Biochemist: The target is a DUF7848 domain-containing protein from Streptomyces, possibly just one domain of it: MAHTIRHAPEGGITYEVICAAYRCGAESGPQDEQEAAQDWALRHTGRTGHDLFRRVFTDHARVTRTAEPSHDPNPVGRDGGGG

The starting binder is a nanobody: QVQLVESGGGLVQAGGSLRLSCAASGNISRINDAGWYRQTPGSQRELVATIFLNNRYGAGNTNYVDSVKGRFTISGDNAKNTVYLQMSSLKPEDTAVYYCNLYILLAGRRRLYDYWGQGTQVTVSS

The predicted pose of the binder on its target:
Amino acid sequence: MAHTIRHAPEGGITYEVICAAYRCGAESGPQDEQEAAQDWALRHTGRTGHDLFRRVFTDHARVTRTAEPSHDPNPVGRDGGGG
Amino acid sequence: QVQLVESGGGLVQAGGSLRLSCAASGNISRINDAGWYRQTPGSQRELVATIFLNNRYGAGNTNYVDSVKGRFTISGDNAKNTVYLQMSSLKPEDTAVYYCNLYILLAGRRRLYDYWGQGTQVTVSS
């Protein structure tokens, strides 16, 4: 049974930053825009002087099971159903 | 769309206490972090206290300018969408207009937005 894995764009991408300063731990939380997470970090530095951040980028993937070719001993006509 | 309502300012004698409140109204998921600032005429707005309510360790993290340490306490209550500044042992040099600044996550969004209050006067008489 074969499988494939692809980026699943419907989940979107989130961007977040976490202050890495000793005992700070402040976070932006997930943001839909990289610039928003970056702006938060710049503001955090301005307010605290903390200058090191962990950056987290999160996306989604979908695993799809690929149908294997099969021998059909009883061939049947198929309707041209689409949709 | 979001409005901030500051309250709790006024006139108080030296040694007294005041509690400022900054309540956010609107379609808000949470306050991520906040600060209180103050300004006197002819000077730049000064950061007084900050609180980071979204914190990896689970507890809020606070910071204060040295001149208010031990006298002021910032706190937040996301159930009420409100941030507070408890001011104790007030001195005439604490006289200023106080502004709250909130970094808010709007409901249905994954983006923080920055909002400022209009300011509340605190006057400490000797």

Where does it sit?

Structural biologist: Every structure and outcome here is predicted by computation, and no binding has been measured. Numbering runs sequentially along each chain, without an antibody scheme.

The site combines a target loop, R23 to E33, with a helix bearing W40, R43, H44 and R47. The binder's CDR2 follows the early part of the loop, with F52 reaching the helix. CDR3 meets the loop's acidic end and the target's W40 and R43, while D33 in CDR1 forms a salt bridge with target R47. Each mutant is built on the best design so far, the working design, and compared with it.

Biochemist: What do T50N in CDR2 and R110H in CDR3 do?

Structural biologist: The mutant comes out behind in the prediction and is dropped. N50 rests against target R47 as threonine did. H110 keeps the backbone hydrogen bond to target D32 but loses the salt bridge and much of arginine's packing, and binder R111 leaves target A36. The thinner CDR3 contact is a plausible cause, though T50N may contribute.

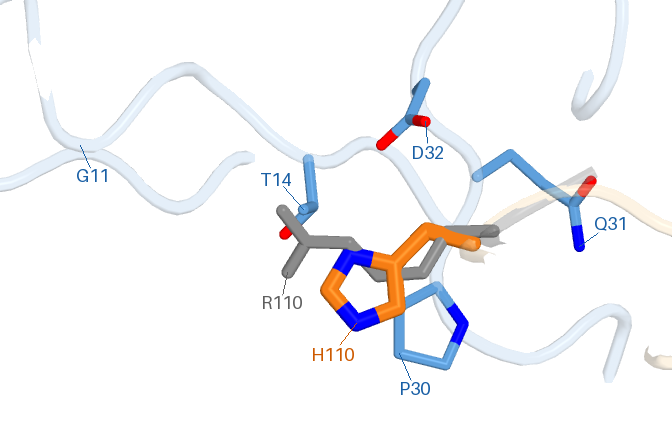
R110H near target T14, P30, Q31 and D32, with the old side chain gray, the new one orange and target residues blue. Only one of the repeated predictions is pictured each time, with dashes for its possible hydrogen bonds; the text counts only contacts that most of the models share.

Biochemist: How about N54V in CDR2, with L112F and D114L in CDR3?

Structural biologist: They are predicted to be severely damaging, so the starting design stays. There, N54 pairs with the backbone of target E27, L112 lies against target S28 and W40, and D114 forms a salt bridge with target R43. Leucine cannot supply that charge, and phenylalanine may fit poorly, but the mutant has no reliable placement to inspect.

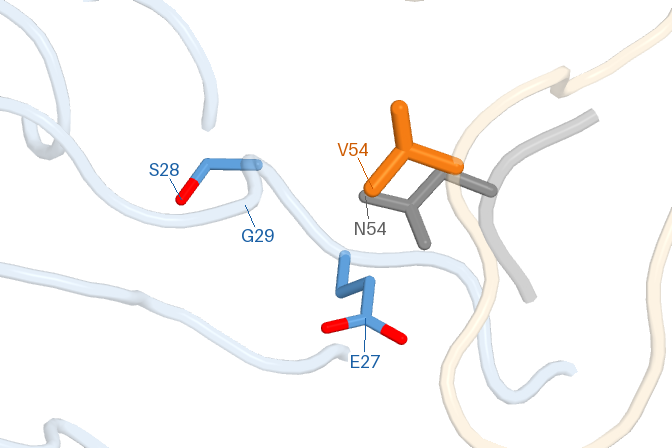
N54V beside target E27, S28 and G29.

Biochemist: And D33K in CDR1 with R56K in CDR2?

Structural biologist: This mutant falls far behind in the prediction and is set aside, its binding mode unresolved. In the working design, R56 pairs with target E27, while D33 bonds to target W40 and R47. Lysine at 33 would face that arginine with a like charge, so repulsion is a reasonable suspicion.

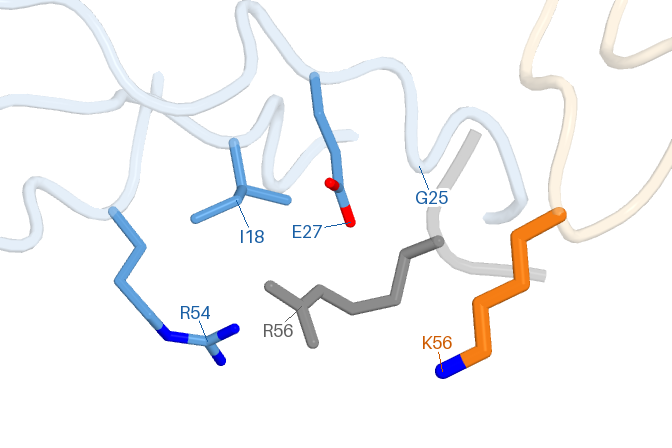
R56K laid onto the earlier design's pose, near target I18, G25, E27 and R54.

Biochemist: What about F52Y and R56K in CDR2, plus R110N in CDR3?

Structural biologist: The modelled interface improves, and this becomes the working design. Tyrosine keeps an aromatic ring against target A26 and H44, trades packing against R47 and T48 for W40, and adds hydrogen bonds to H44 and R47. Binder N101 also gains a bond to R47. K56 and N110 give up their salt bridges but retain backbone bonds to target G25 and D32, respectively, and position 56 no longer puts a positive charge close to target R54. The new hydroxyl looks useful, although no change is isolated.

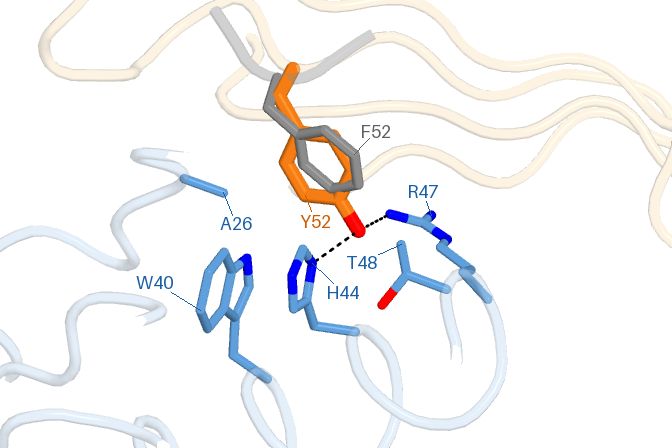
F52Y among target A26, W40, H44, R47 and T48.

Biochemist: What follows from N55W and K56S in CDR2 with N101W in CDR3?

Structural biologist: The mutant is predicted to bind far more weakly and is discarded. Beforehand, N55 and K56 lie against target G25, and N101 hydrogen-bonds to target R43 and R47. Two tryptophans may be too bulky for these places, but without a trustworthy complex that remains a guess.

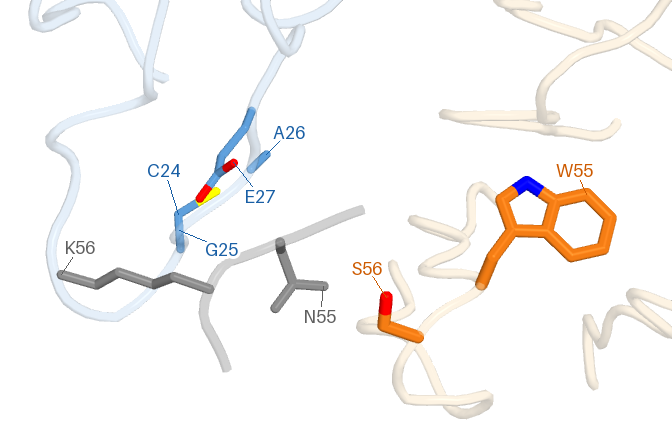
N55W and K56S laid onto the earlier design's pose, along target C24 to E27.

Biochemist: Suppose the changes are Y57I in CDR2, and N101L and Y103K in CDR3?

Structural biologist: The modelled interface deteriorates sharply, leaving no dependable pose, and none is kept. Y57 normally covers target R23 to G25, and Y103 rests on target W40 and R43. Leucine at 101 cannot make side-chain hydrogen bonds, and lysine at 103 brings positive charge toward the helix's arginines. Either could be costly.

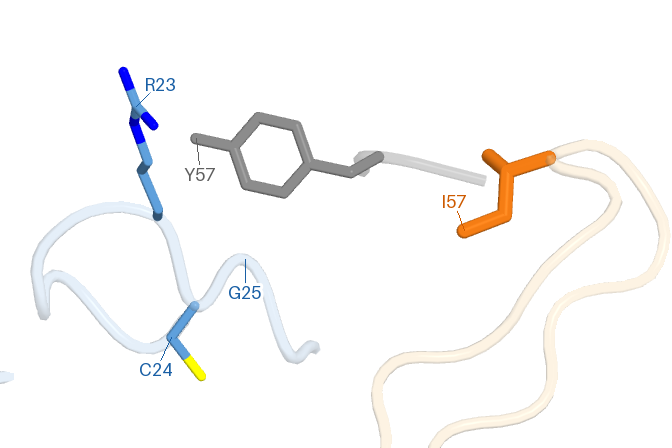
Y57I laid onto the earlier design's pose, by target R23, C24 and G25.

Biochemist: How does D33G fare with K56N?

Structural biologist: It comes out far behind in the prediction, so the working design stands. The binder cannot be placed with confidence. Glycine removes the carboxylate that engages target W40 and R47, and asparagine replaces the lysine against target G25. Both mutants lacking D33 do badly, which suggests that this acid matters, though each also alters position 56.

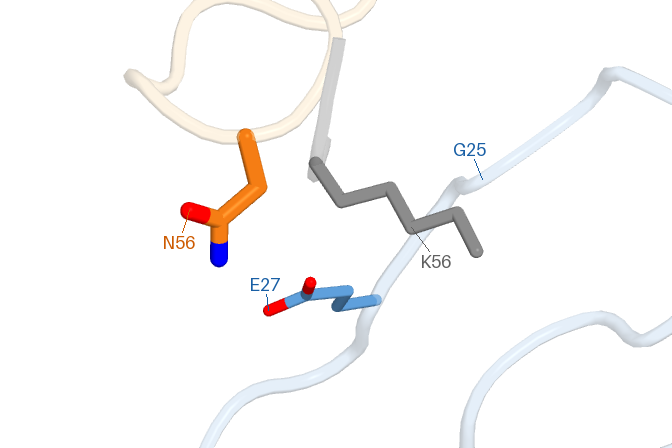
K56N laid onto the earlier design's pose, near target G25 and E27.

Biochemist: What of the CDR3 neighbours, R111Y and L112W?

Structural biologist: Together they are predicted to be highly damaging and are not carried forward. In the working design, R111 forms a salt bridge with target E33, and L112 nestles among target S28, Q31 and W40. Lost charge or excess bulk could be responsible, and no convincing pose emerges to distinguish them.

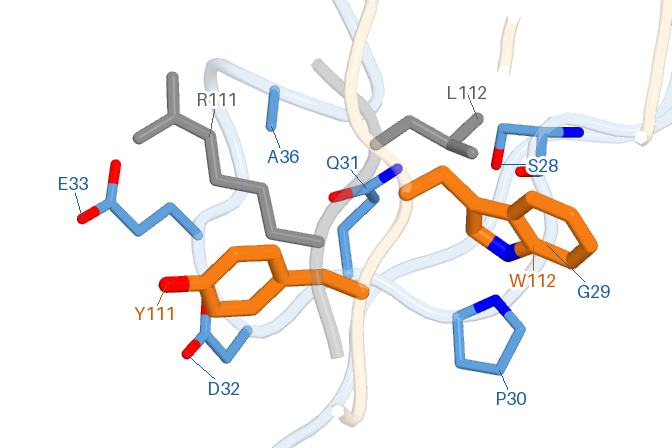
L112W and R111Y beside target S28 to E33 and A36.

Biochemist: And N54H with D114Q?

Structural biologist: That mutant is predicted to bind more weakly, so neither change stays. H54 preserves the backbone pairing with target E27 and adds packing and another hydrogen bond there. However, Q114 has no lasting target contact, so the salt bridge to target R43 disappears, as does binder N101's bond to it. The losses at R43 seem to outweigh the gains on the loop.

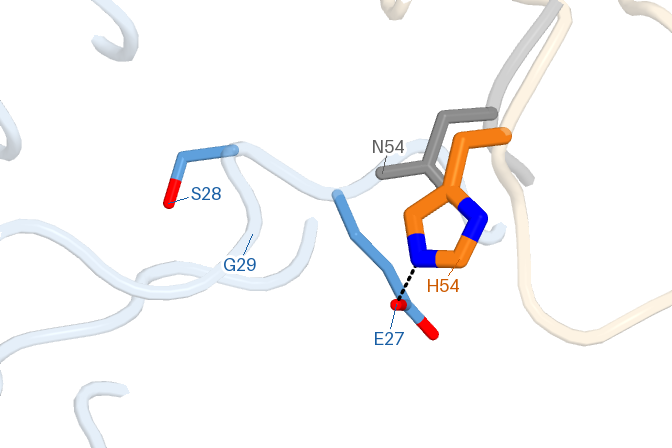
N54H beside target E27, S28 and G29.

Biochemist: What happens with K56S and Y103M?

Structural biologist: They are predicted to be tolerated, finishing about level, and the working design is unchanged. S56 keeps the backbone pairing with target G25 and adds hydrogen bonds to G25 and E27. M103 still touches target R43 but loses W40, and binder N55 slips off G25. Gains and losses may cancel, and position 56 appears not to need a positive charge.

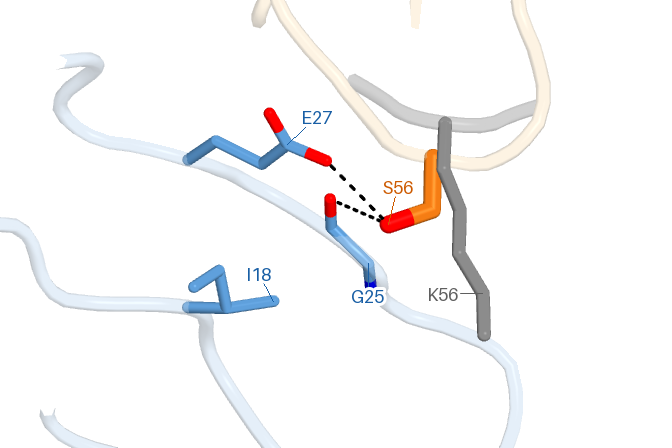
K56S near target I18, G25 and E27.

Biochemist: How about one change in each CDR: A34W, Y57F and L112I?

Structural biologist: The modelled interface deteriorates greatly, and the mutant is dropped without a credible pose. A34 only grazes target R47, so tryptophan there might crowd the interface or disturb the nanobody itself. The subtler changes could matter too, removing a hydroxyl near target R23 to G25 and moving a side-chain branch near target W40.

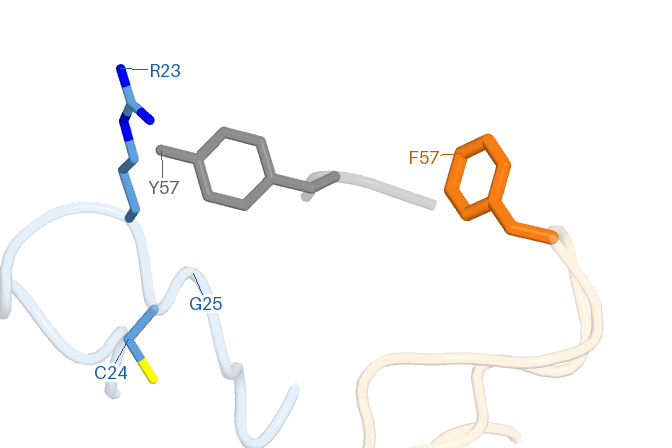
Y57F laid onto the earlier design's pose, by target R23, C24 and G25.

Biochemist: What do N55T and Y103D give?

Structural biologist: They are predicted to be advantageous, and both enter the working design. T55 touches target A26 as well as G25. D103 remains against target W40 and replaces tyrosine's packing against R43 with a salt bridge. Elsewhere, binder R109 pairs with target E33, and binder N101 exchanges its bond to R43 for a backbone hydrogen bond with R47. An acid plausibly suits this arginine-rich helix, though the two changes share the credit.

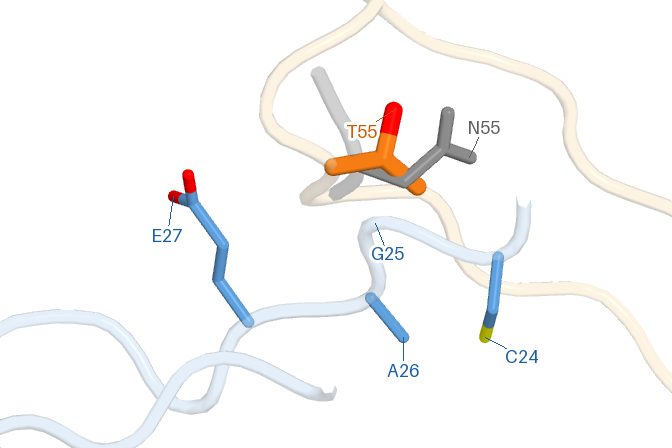
N55T alongside target C24, G25, A26 and E27.

Biochemist: And S29R in CDR1 with Y52F in CDR2?

Structural biologist: The pair comes out behind in the prediction and is not adopted. Position 29 makes no consistent target contact with either side chain. F52 still lies on the helix but lacks tyrosine's hydrogen bonds to target H44 and R47, and R47 switches its salt bridge from binder D33 to D103. This again points toward the hydroxyl, although an indirect effect of R29 is possible.

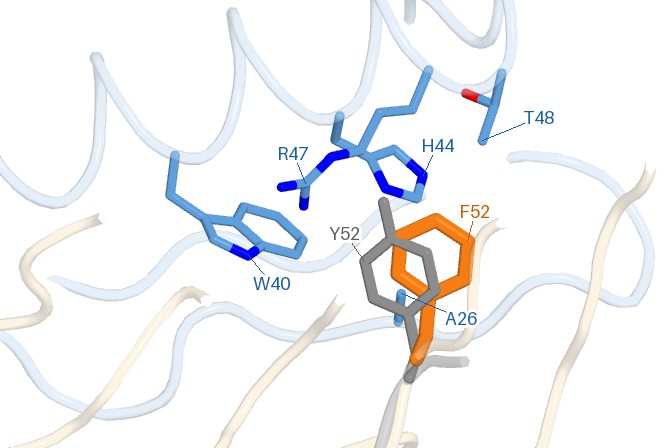
Y52F among target A26, W40, H44, R47 and T48.

Biochemist: What about G108S and R111Y in CDR3?

Structural biologist: This mutant is predicted to bind more tightly and becomes the working design. Position 108 has no stable target contact before or after. Y111 lies against target E33 and A36 as arginine did, minus the salt bridge, so the contacts don't explain the gain. The result does make L112W the likelier culprit in the earlier mutant containing R111Y.

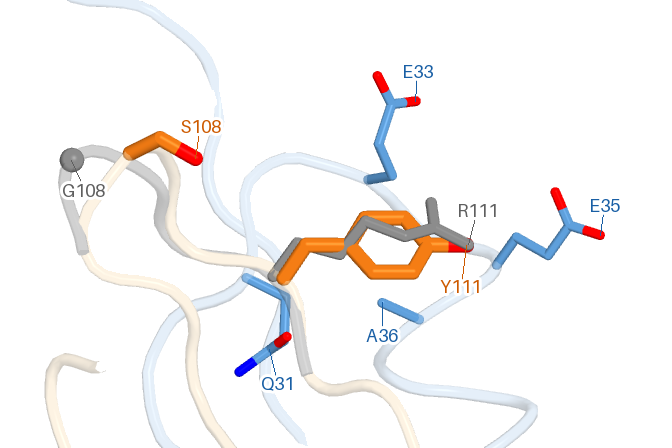
R111Y and G108S with target Q31, E33, E35 and A36.

Biochemist: How does N32K in CDR1 do with D103Y and Y113F in CDR3?

Structural biologist: The combination is predicted to be severely damaging and is rejected, with no settled pose. In the working design, N32 hydrogen-bonds to the backbone of target E27, D103 pairs with target R43, and Y113 merely brushes that arginine. Earlier designs accommodate tyrosine at 103, so its return alone seems insufficient, and N32K may add to the harm.

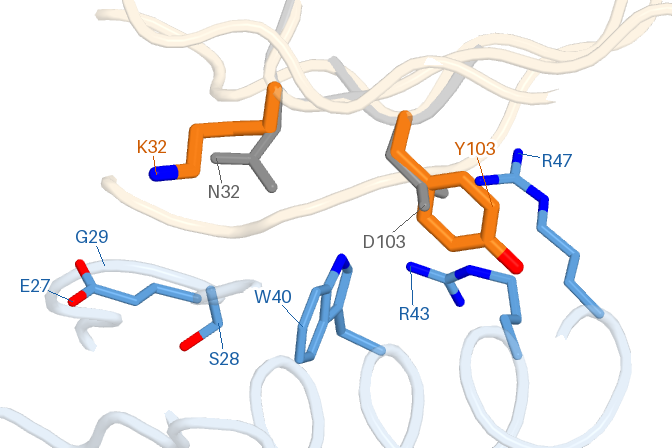
D103Y and N32K laid onto the earlier design's pose, near target E27, S28, W40, R43 and R47.

Biochemist: And R30S in CDR1 with N110D in CDR3?

Structural biologist: The mutant lands far behind in the prediction, so the working design holds. There, R30 hydrogen-bonds to the backbone of target S28, and N110 pairs with that of target D32. Aspartate at 110 could repel D32, and serine may be too short to reach S28, but the mutant's placement is too uncertain to tell.

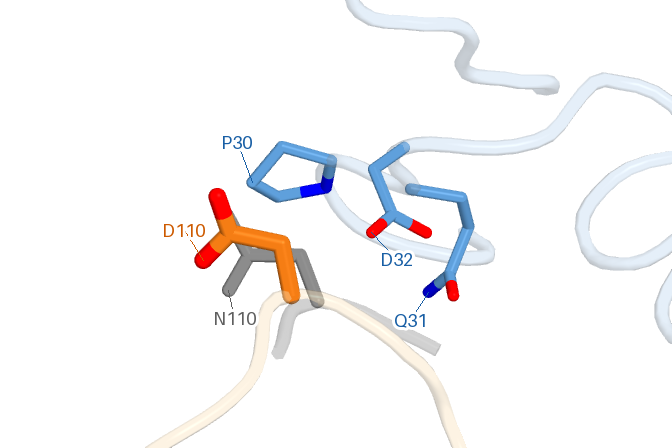
N110D beside target P30, Q31 and D32.

Biochemist: Which design is best overall?

Structural biologist: The one carrying F52Y, N55T, R56K, Y103D, G108S, R110N and R111Y. It comes out far ahead of the start in the prediction, with a confidently modelled interface.

Its sequence is: QVQLVESGGGLVQAGGSLRLSCAASGNISRINDAGWYRQTPGSQRELVATIYLNTKYGAGNTNYVDSVKGRFTISGDNAKNTVYLQMSSLKPEDTAVYYCNLDILLASRNYLYDYWGQGTQVTVSS

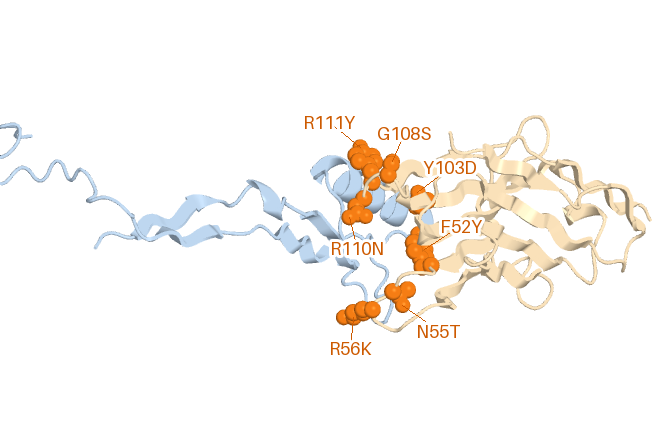
The whole final complex, with the target pale blue, the binder pale orange and side chains that differ from the start as orange spheres.

Biochemist: So what does this target want from a binder?

Structural biologist: Because the changes come in groups, single-position preferences are inferences. Against the helix, the predictions favor acids and hydrogen-bonding groups: binder D33 facing target W40 and R47, D103 and D114 facing R43, and a small polar N101 by R47. At binder position 52 they favor tyrosine, which offers both a ring and a hydroxyl to target H44.

Along the target loop, they favor backbone pairing from binder positions 54, 56 and 110, supported by hydrogen bonds from binder R30, N32 and N61. Salt bridges from 56, 110 and 111 appear dispensable. Packing comes from a compact T55, aromatic Y57 and Y111, and a medium-sized, hydrophobic L112.

The predictions disfavor mutants that remove the binder's acids at 33 or 114, put lysine at 32 or 103, place an acid at 110, replace L112, or bring large hydrophobic side chains into 34, 55 or 101.